Nanobody designs against a bacterial DUF2188 domain-containing protein

Target sequence (possibly one domain of the full protein): MGKNQHIVPQGDRWGVKGEGNSKCTSLHDTQKEAIDAGRDIAQNQQSELLIHGADGKIREKNSYGNDPFPPRG

Starting nanobody (VHH) sequence: QVQLQESGGGLVQPGSSLRLSCAASGFTFNNYTLHWVRQAPGKGPEWVSSIIVRFDVPNYATSVKGRFSISRDNPSKTLYLQMNSLRPEDSAVYYCAAVNVYRVTSSDDEYDYRGQGTQVTVSS

Here is the predicted structure of the unmutated complex.
């Protein structure tokens, strides 16, 4: 489907990164803000959201790929 | 087969620098986070630093931030730790470790692979 989205630590902030991109789509002051932004992207693209901890390991993975197709619009 | 081979340890005086290397093979480098973890005698393992290889994102424990620098070289599949301003409390066996970026982990001690370690001793 679409690109999986990663929530990564970035210095003292948190970044939203699509797989295959070297730069963050956005940077946020808190992990929660980054997660909320990344969730919106992953839901729209019917992909996965991978949430990294401060040490870089994946702590949570959420899949949005089973949403039923709505009518066009 | 997966291999992680650390090197570069030794006996040095306080204030010295050392550069550790970890040669990796047997897995797709970009699909992993790579870590340096150290363990002093009689203590549990202590996470030191990591890098999310695909994104080139380094992270550090508070105790080493500003003194240590993690990097990697993708063509040679080698992880590095530049350790500056070494202190006696940095004395430990340093391990290179790897975790797949698609595997959810539930604990700080969870790694897919770990090397045999290299000894760093900082003593006057």

The site spans strands and loops of the target, with His6, Val8, Pro9, Lys17 and Glu19 in one part and the stretch from Leu50 to Glu60 in the other. In the starting design, the binder's CDR2 mainly meets the first part, while CDR3 runs along target Lys57 to Glu60. Target Lys57 is surrounded by binder side chains and hydrogen bonded to the CDR3 backbone.

All structures and binding changes described here are computational predictions, not experimental observations. Each design is made by mutating the parent, meaning the best binder so far, and is compared with it. Residues are numbered sequentially along each chain, not by an antibody scheme.

1. R103Q: predicted binding deteriorates sharply versus the parent. Binder Arg103, in CDR3, only grazes target Ile58, yet with glutamine there the nanobody cannot be placed reliably on the target. So faint a contact does not explain the loss. The arginine's charge or its influence on the loop's shape may matter. The starting design remains the parent.

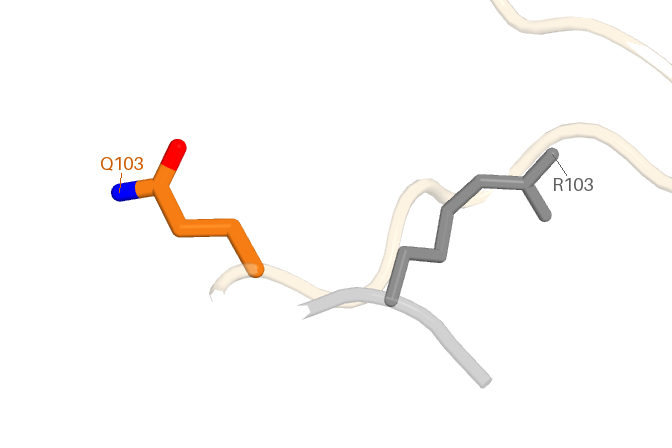
R103Q laid onto the parent's pose, with the old side chain gray and the new one orange; target residues, blue in the close-ups, are too distant to be drawn here. Only one of the repeated predictions is pictured each time, with dashes for its possible hydrogen bonds; the text goes by what most predictions agree on, which may be fewer bonds.

2. In the I52T and F55W variant, binding is predicted to be far weaker than in the parent. Both positions are in CDR2. Binder Ile52 rests against target Val8, His52 and Gly56, while binder Phe55 lies on target His6 and Lys17 and hydrogen bonds to that lysine through its backbone. The variant has no dependable bound arrangement. Threonine offers less nonpolar surface and tryptophan needs more room, so either could spoil the fit. Neither is kept.

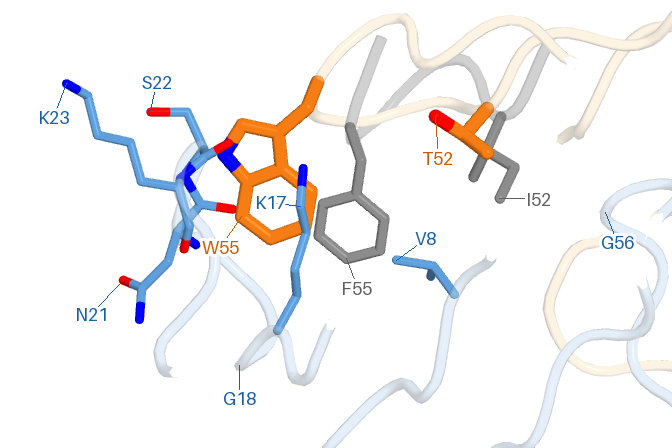
I52T and F55W laid onto the parent's pose, with target residues including Val8, Lys17 and Gly56.

3. Should the binder carry S50R and D109E, its affinity is expected to fall steeply. Binder Ser50, in CDR2, hydrogen bonds to the backbone of target Asp55, and binder Asp109, in CDR3, only brushes target Lys57. After mutation, no convincing complex emerges. A serine that reaches the target's backbone probably leaves little space for a long arginine, although this pair does not separate the two effects. The parent is unchanged.

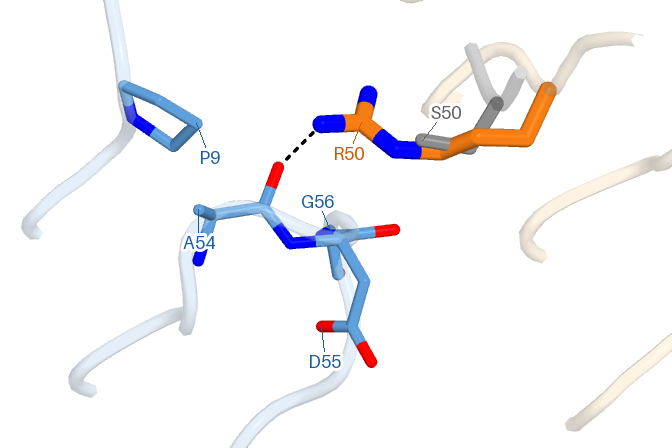
S50R with target Pro9, Ala54, Asp55 and Gly56.

4. V101F: a better binder, by prediction. In CDR3, binder Val101 scarcely reaches target Leu50 and Ile58, whereas Phe101 settles against target His6 and His52. The larger, flat ring probably covers a histidine surface that valine is too short to use. The gain comes even though binder Ile52 loses its packing with target Val8 and His52, and binder Tyr102 its packing with target Glu19. V101F is carried forward, and this design becomes the parent.

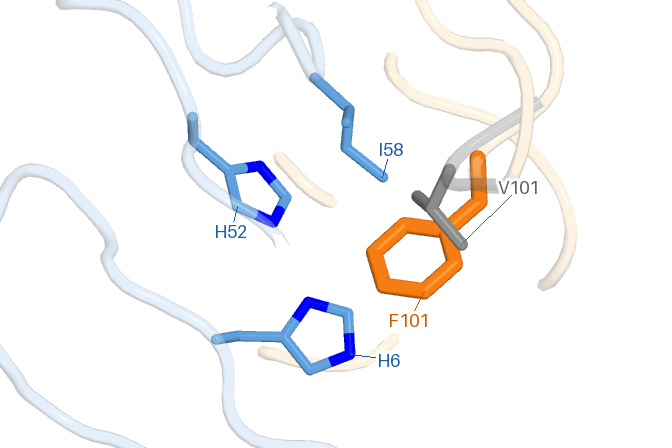
V101F with target His6, His52 and Ile58.

5. In the presence of S107I and Y111I, modelled binding appears diminished. In the parent's CDR3, the backbone of Ser107 hydrogen bonds to target Lys57, and Tyr111 lies against the same lysine. Binder Ile107 merely skims target Arg59, and binder Ile111 makes no consistent contact. Elsewhere, binder Ile52 and Tyr102 regain packing with target Val8 and Glu19, respectively, and binder Asp108 no longer sits near the like-charged target Asp55. These changes apparently do not make up for the looser hold on the lysine. Both mutations are dropped.

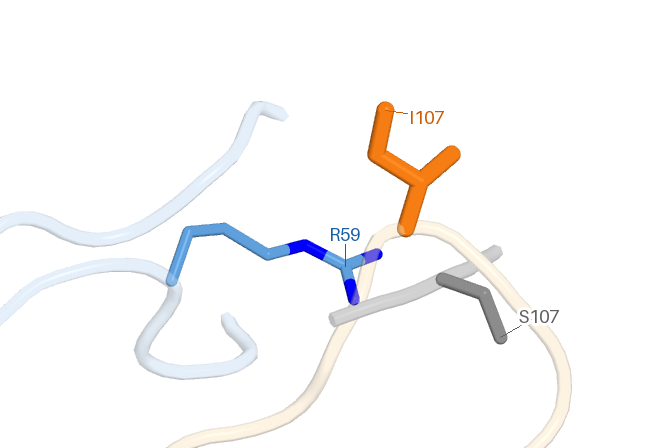
S107I with target Arg59.

6. V104W with E110G: computed binding deteriorates greatly versus the parent. Binder Val104 sits against target Ile58 and Arg59, and the backbone of binder Glu110 hydrogen bonds to target Lys57. With both CDR3 positions mutated, the binder's placement becomes uncertain. Tryptophan adds considerable bulk, while glycine retains the backbone groups but may make the loop too flexible to present them well. Neither effect is isolated, and the parent stays.

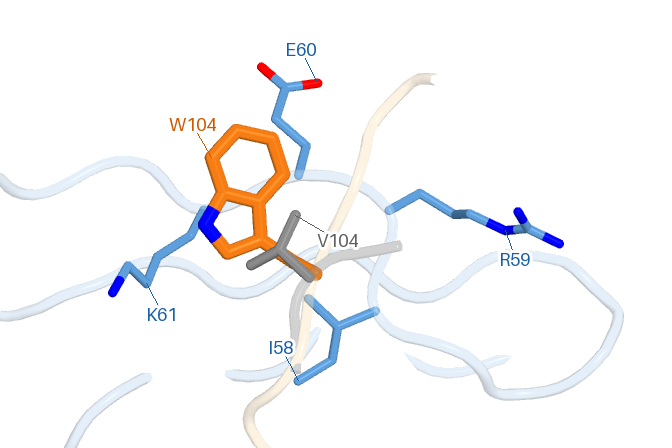
V104W with target Ile58, Arg59, Glu60 and Lys61.

7. In the F55N and V104W variant, the predicted association with the target is weaker than in the parent. Binder Phe55 covers target His6, Val8 and Lys17, but the smaller, polar Asn55 makes only glancing contact with target Gln10, Lys17 and Ser22. Binder Trp104 keeps the packing against target Ile58 and Arg59, extends it to Glu60 and hydrogen bonds to the Arg59 backbone. Among other shifts, binder Ile52 leaves target Gly56, and binder Tyr102 trades its hydrogen bond to target Glu19 for packing. Losing the phenyl ring is a plausible cost. Since tryptophan can be accommodated here, E110G also looks more suspect in design 6. Neither mutation is retained.

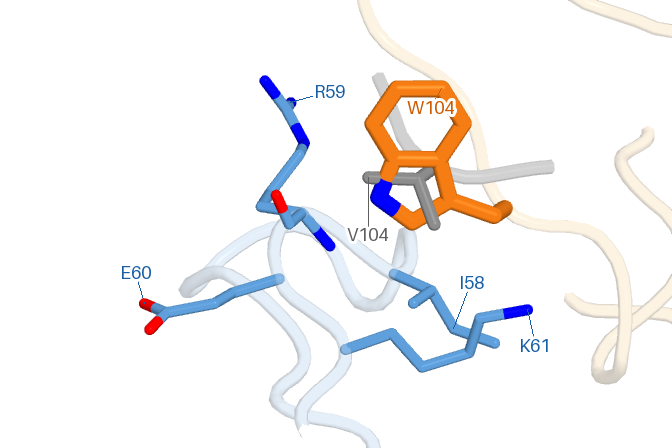
V104W beside the target stretch from Ile58 to Lys61.

8. Should the binder carry V99T, its affinity is predicted to fall. Valine and threonine at this CDR3 position both lie against target Lys57. The variant even adds packing, from binder Thr33 to target Gly56 and from binder Ile52 to target Val8 and His52, so the contacts do not account for the result. One possibility is that a hydroxyl is costly to bury where a methyl group used to sit. Binder Val99 stays.

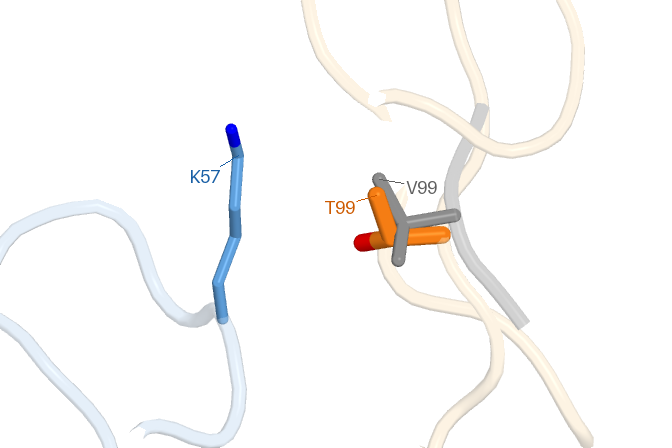
V99T with target Lys57.

9. Y102R: a worse binder, as modelled. Binder Tyr102, in CDR3, hydrogen bonds to target Glu19. Arginine replaces this with a salt bridge, but the neighbouring binder Phe101 loses its contact with target His52. Pairing opposite charges means partly stripping both of water, so the bridge may gain too little to offset the disturbed packing next door. The parent keeps its tyrosine.

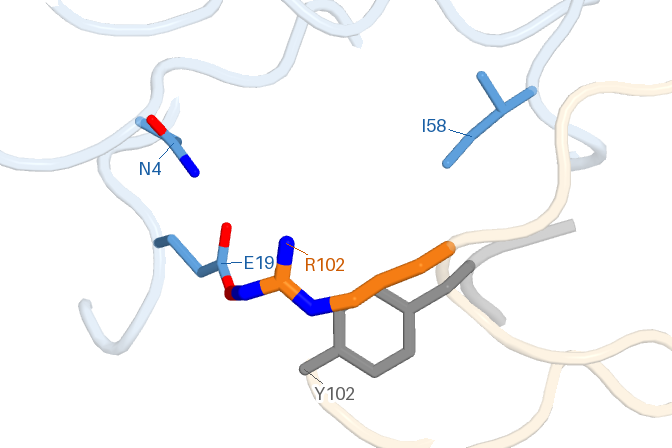
Y102R with target Asn4, Glu19 and Ile58.

10. In the presence of N59W, predicted binding appears severely diminished. Binder Asn59, in CDR2, rests on target Pro9, and the tryptophan variant finds no well-defined position on the target. Aromatic rings often stack well on proline, but this one is probably too large for the space between target Pro9 and the target loop around Asp55. The mutation is discarded.

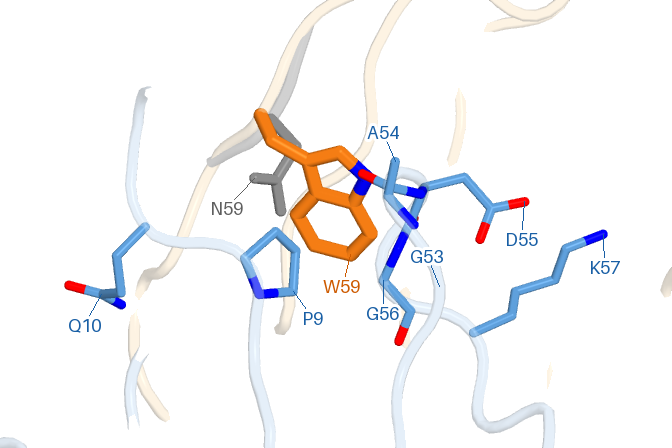
N59W laid onto the parent's pose, with target Pro9, Gln10 and Gly53 to Lys57.

11. D108Q with E110Q: predicted binding holds about steady versus the parent. Binder Asp108 forms a salt bridge with target Arg59 but also lies close to the negative charge of target Asp55. Neutral glutamine removes both the attraction and the repulsion, which may roughly cancel. Both CDR3 positions keep their backbone hydrogen bonds to target Lys57, suggesting that the main chain matters more here than the charges. With no clear gain, the parent stays.

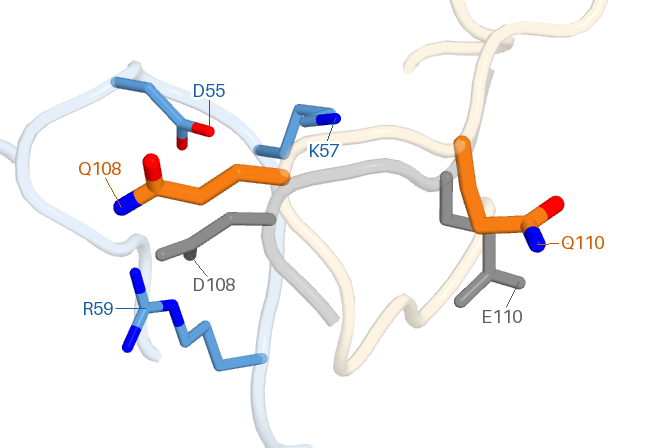
D108Q and E110Q with target Asp55, Lys57 and Arg59.

12. In the F55Q and V104Y variant, computed binding is much weaker than in the parent. The mutations replace binder Phe55, which lies on target His6, Val8 and Lys17, and binder Val104, which meets target Ile58 and Arg59. The resulting complex is too uncertain for new contacts to be read. As in design 7, a polar residue at binder position 55 comes with a large aromatic at 104, so their costs cannot be separated. Both are set aside.

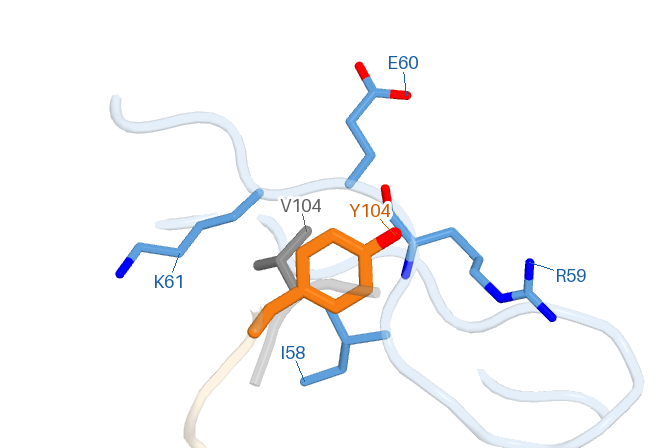
V104Y laid onto the parent's pose, with target Ile58, Arg59, Glu60 and Lys61.

13. Should the binder carry S50K, its affinity is expected to drop sharply. Lysine removes the hydroxyl with which binder Ser50 bonds to the backbone of target Asp55, and no reliable binding mode remains. A positive charge might seem to suit a nearby aspartate, but this spot appears to need a short side chain. The same reading fits S50R in design 3. The serine is retained.

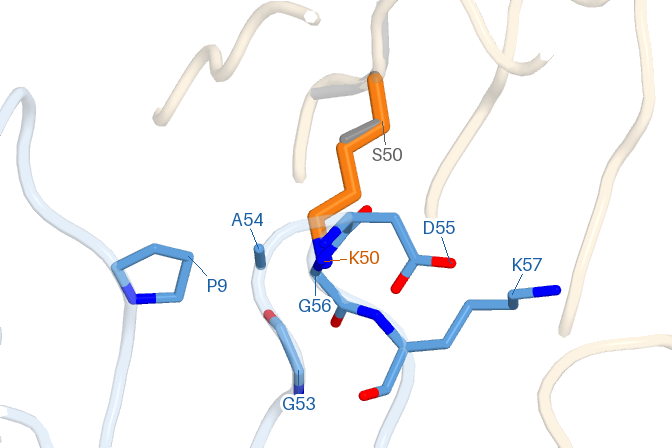
S50K laid onto the parent's pose, with target Pro9 and Gly53 to Lys57.

14. R54K with N59W: a far worse binder in the prediction. In the parent's CDR2, Arg54 forms a salt bridge with target Glu19 and Asn59 touches target Pro9. The variant cannot be positioned with confidence. N59W alone causes a large loss in design 10, so this result says little about whether lysine can stand in for the arginine. The parent is unchanged.

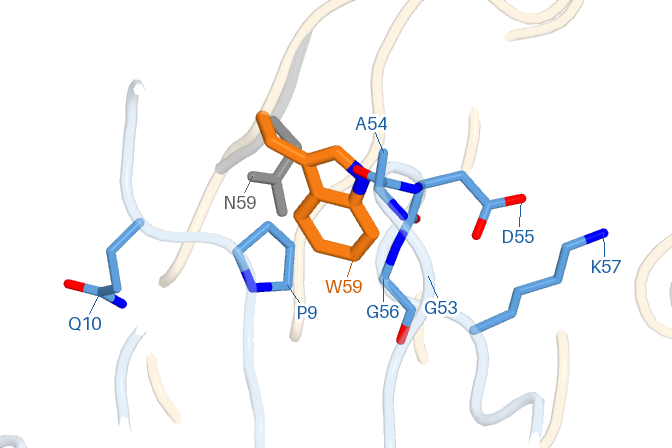
N59W overlaid on the parent's pose, with target residues including Pro9, Gln10, Asp55 and Gly56.

15. In the presence of V57I and E110D, modelled binding appears enhanced. Binder Val57, in CDR2, hardly reaches target Pro9 and Gln10, whereas isoleucine, one carbon larger, fits against target Val8 and Gln10. In CDR3, binder Asp110 preserves the backbone hydrogen bond to target Lys57. Binder Asn59 also gains a hydrogen bond to the backbone of target Pro9, and binder Tyr102 regains packing with target Glu19. The contacts suggest a snugger CDR2, but neither mutation is tested alone, so the gain belongs to the pair. Both join V101F in the new parent.

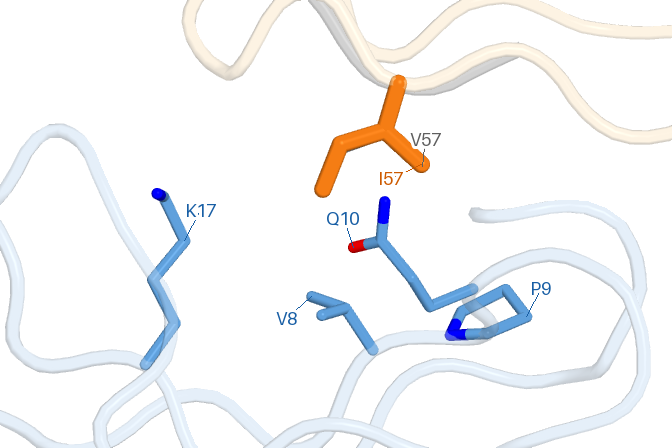
V57I with target Val8, Pro9, Gln10 and Lys17.

16. F55M with Y111T: predicted binding deteriorates drastically versus the parent. The binder loses two aromatic rings, that of Phe55 in CDR2 on target His6, Val8 and Lys17, and that of Tyr111 in CDR3 on target Lys57. No trustworthy complex results. Methionine is nonpolar but flexible, and threonine is probably too short to replace tyrosine, so either or both may be responsible. Neither is carried forward.

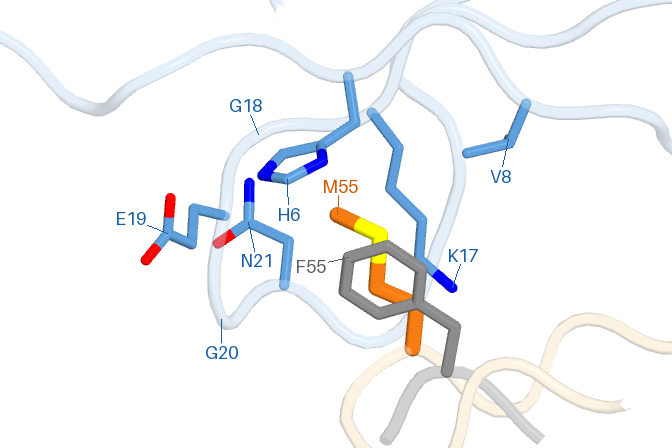
F55M laid onto the parent's pose, with target His6, Val8 and Lys17 to Asn21.

The best design overall is design 15, which carries V57I, V101F and E110D. It is predicted to bind far better than the starting nanobody, and its interface is modelled with moderate confidence.

Final sequence: QVQLQESGGGLVQPGSSLRLSCAASGFTFNNYTLHWVRQAPGKGPEWVSSIIVRFDIPNYATSVKGRFSISRDNPSKTLYLQMNSLRPEDSAVYYCAAVNFYRVTSSDDDYDYRGQGTQVTVSS

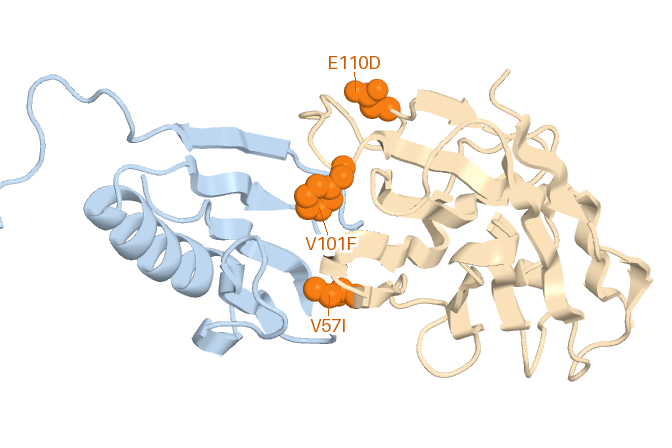
The whole final complex, with the target pale blue, the binder pale orange and the side chains changed by V57I, V101F and E110D as orange spheres.

The predictions favor a binder that encloses target Lys57 and covers the surface around target His6, Val8 and His52. Around the lysine, that means binder His35, a nonpolar Val99, probably an aromatic at 111, and backbone hydrogen bonds from positions 107, 108 and 110. The last two of these tolerate conservative changes. On the other surface, the favored binder side chains are phenylalanine at 101 and, on the evidence of paired mutations, phenylalanine at 55 and isoleucine at 52 and 57.

Small polar residues are favored at binder positions 50 and 59, where they reach the target's backbone, and tyrosine is preferred to arginine at 102, opposite target Glu19. Binder Arg103 is worth keeping despite its slight contact. Binder Thr105 hydrogen bonds to target Ile58 and Arg59, and framework Trp47 and Lys65 meet target Asp55 and Asp12, respectively, though no mutation tests these three. The predictions argue against long cationic side chains at binder position 50, tryptophan at 59 and threonine at 99. Less directly, they disfavor removing the rings at 55 and 111 or placing glycine at 110, and they give no support to enlarging binder Val104.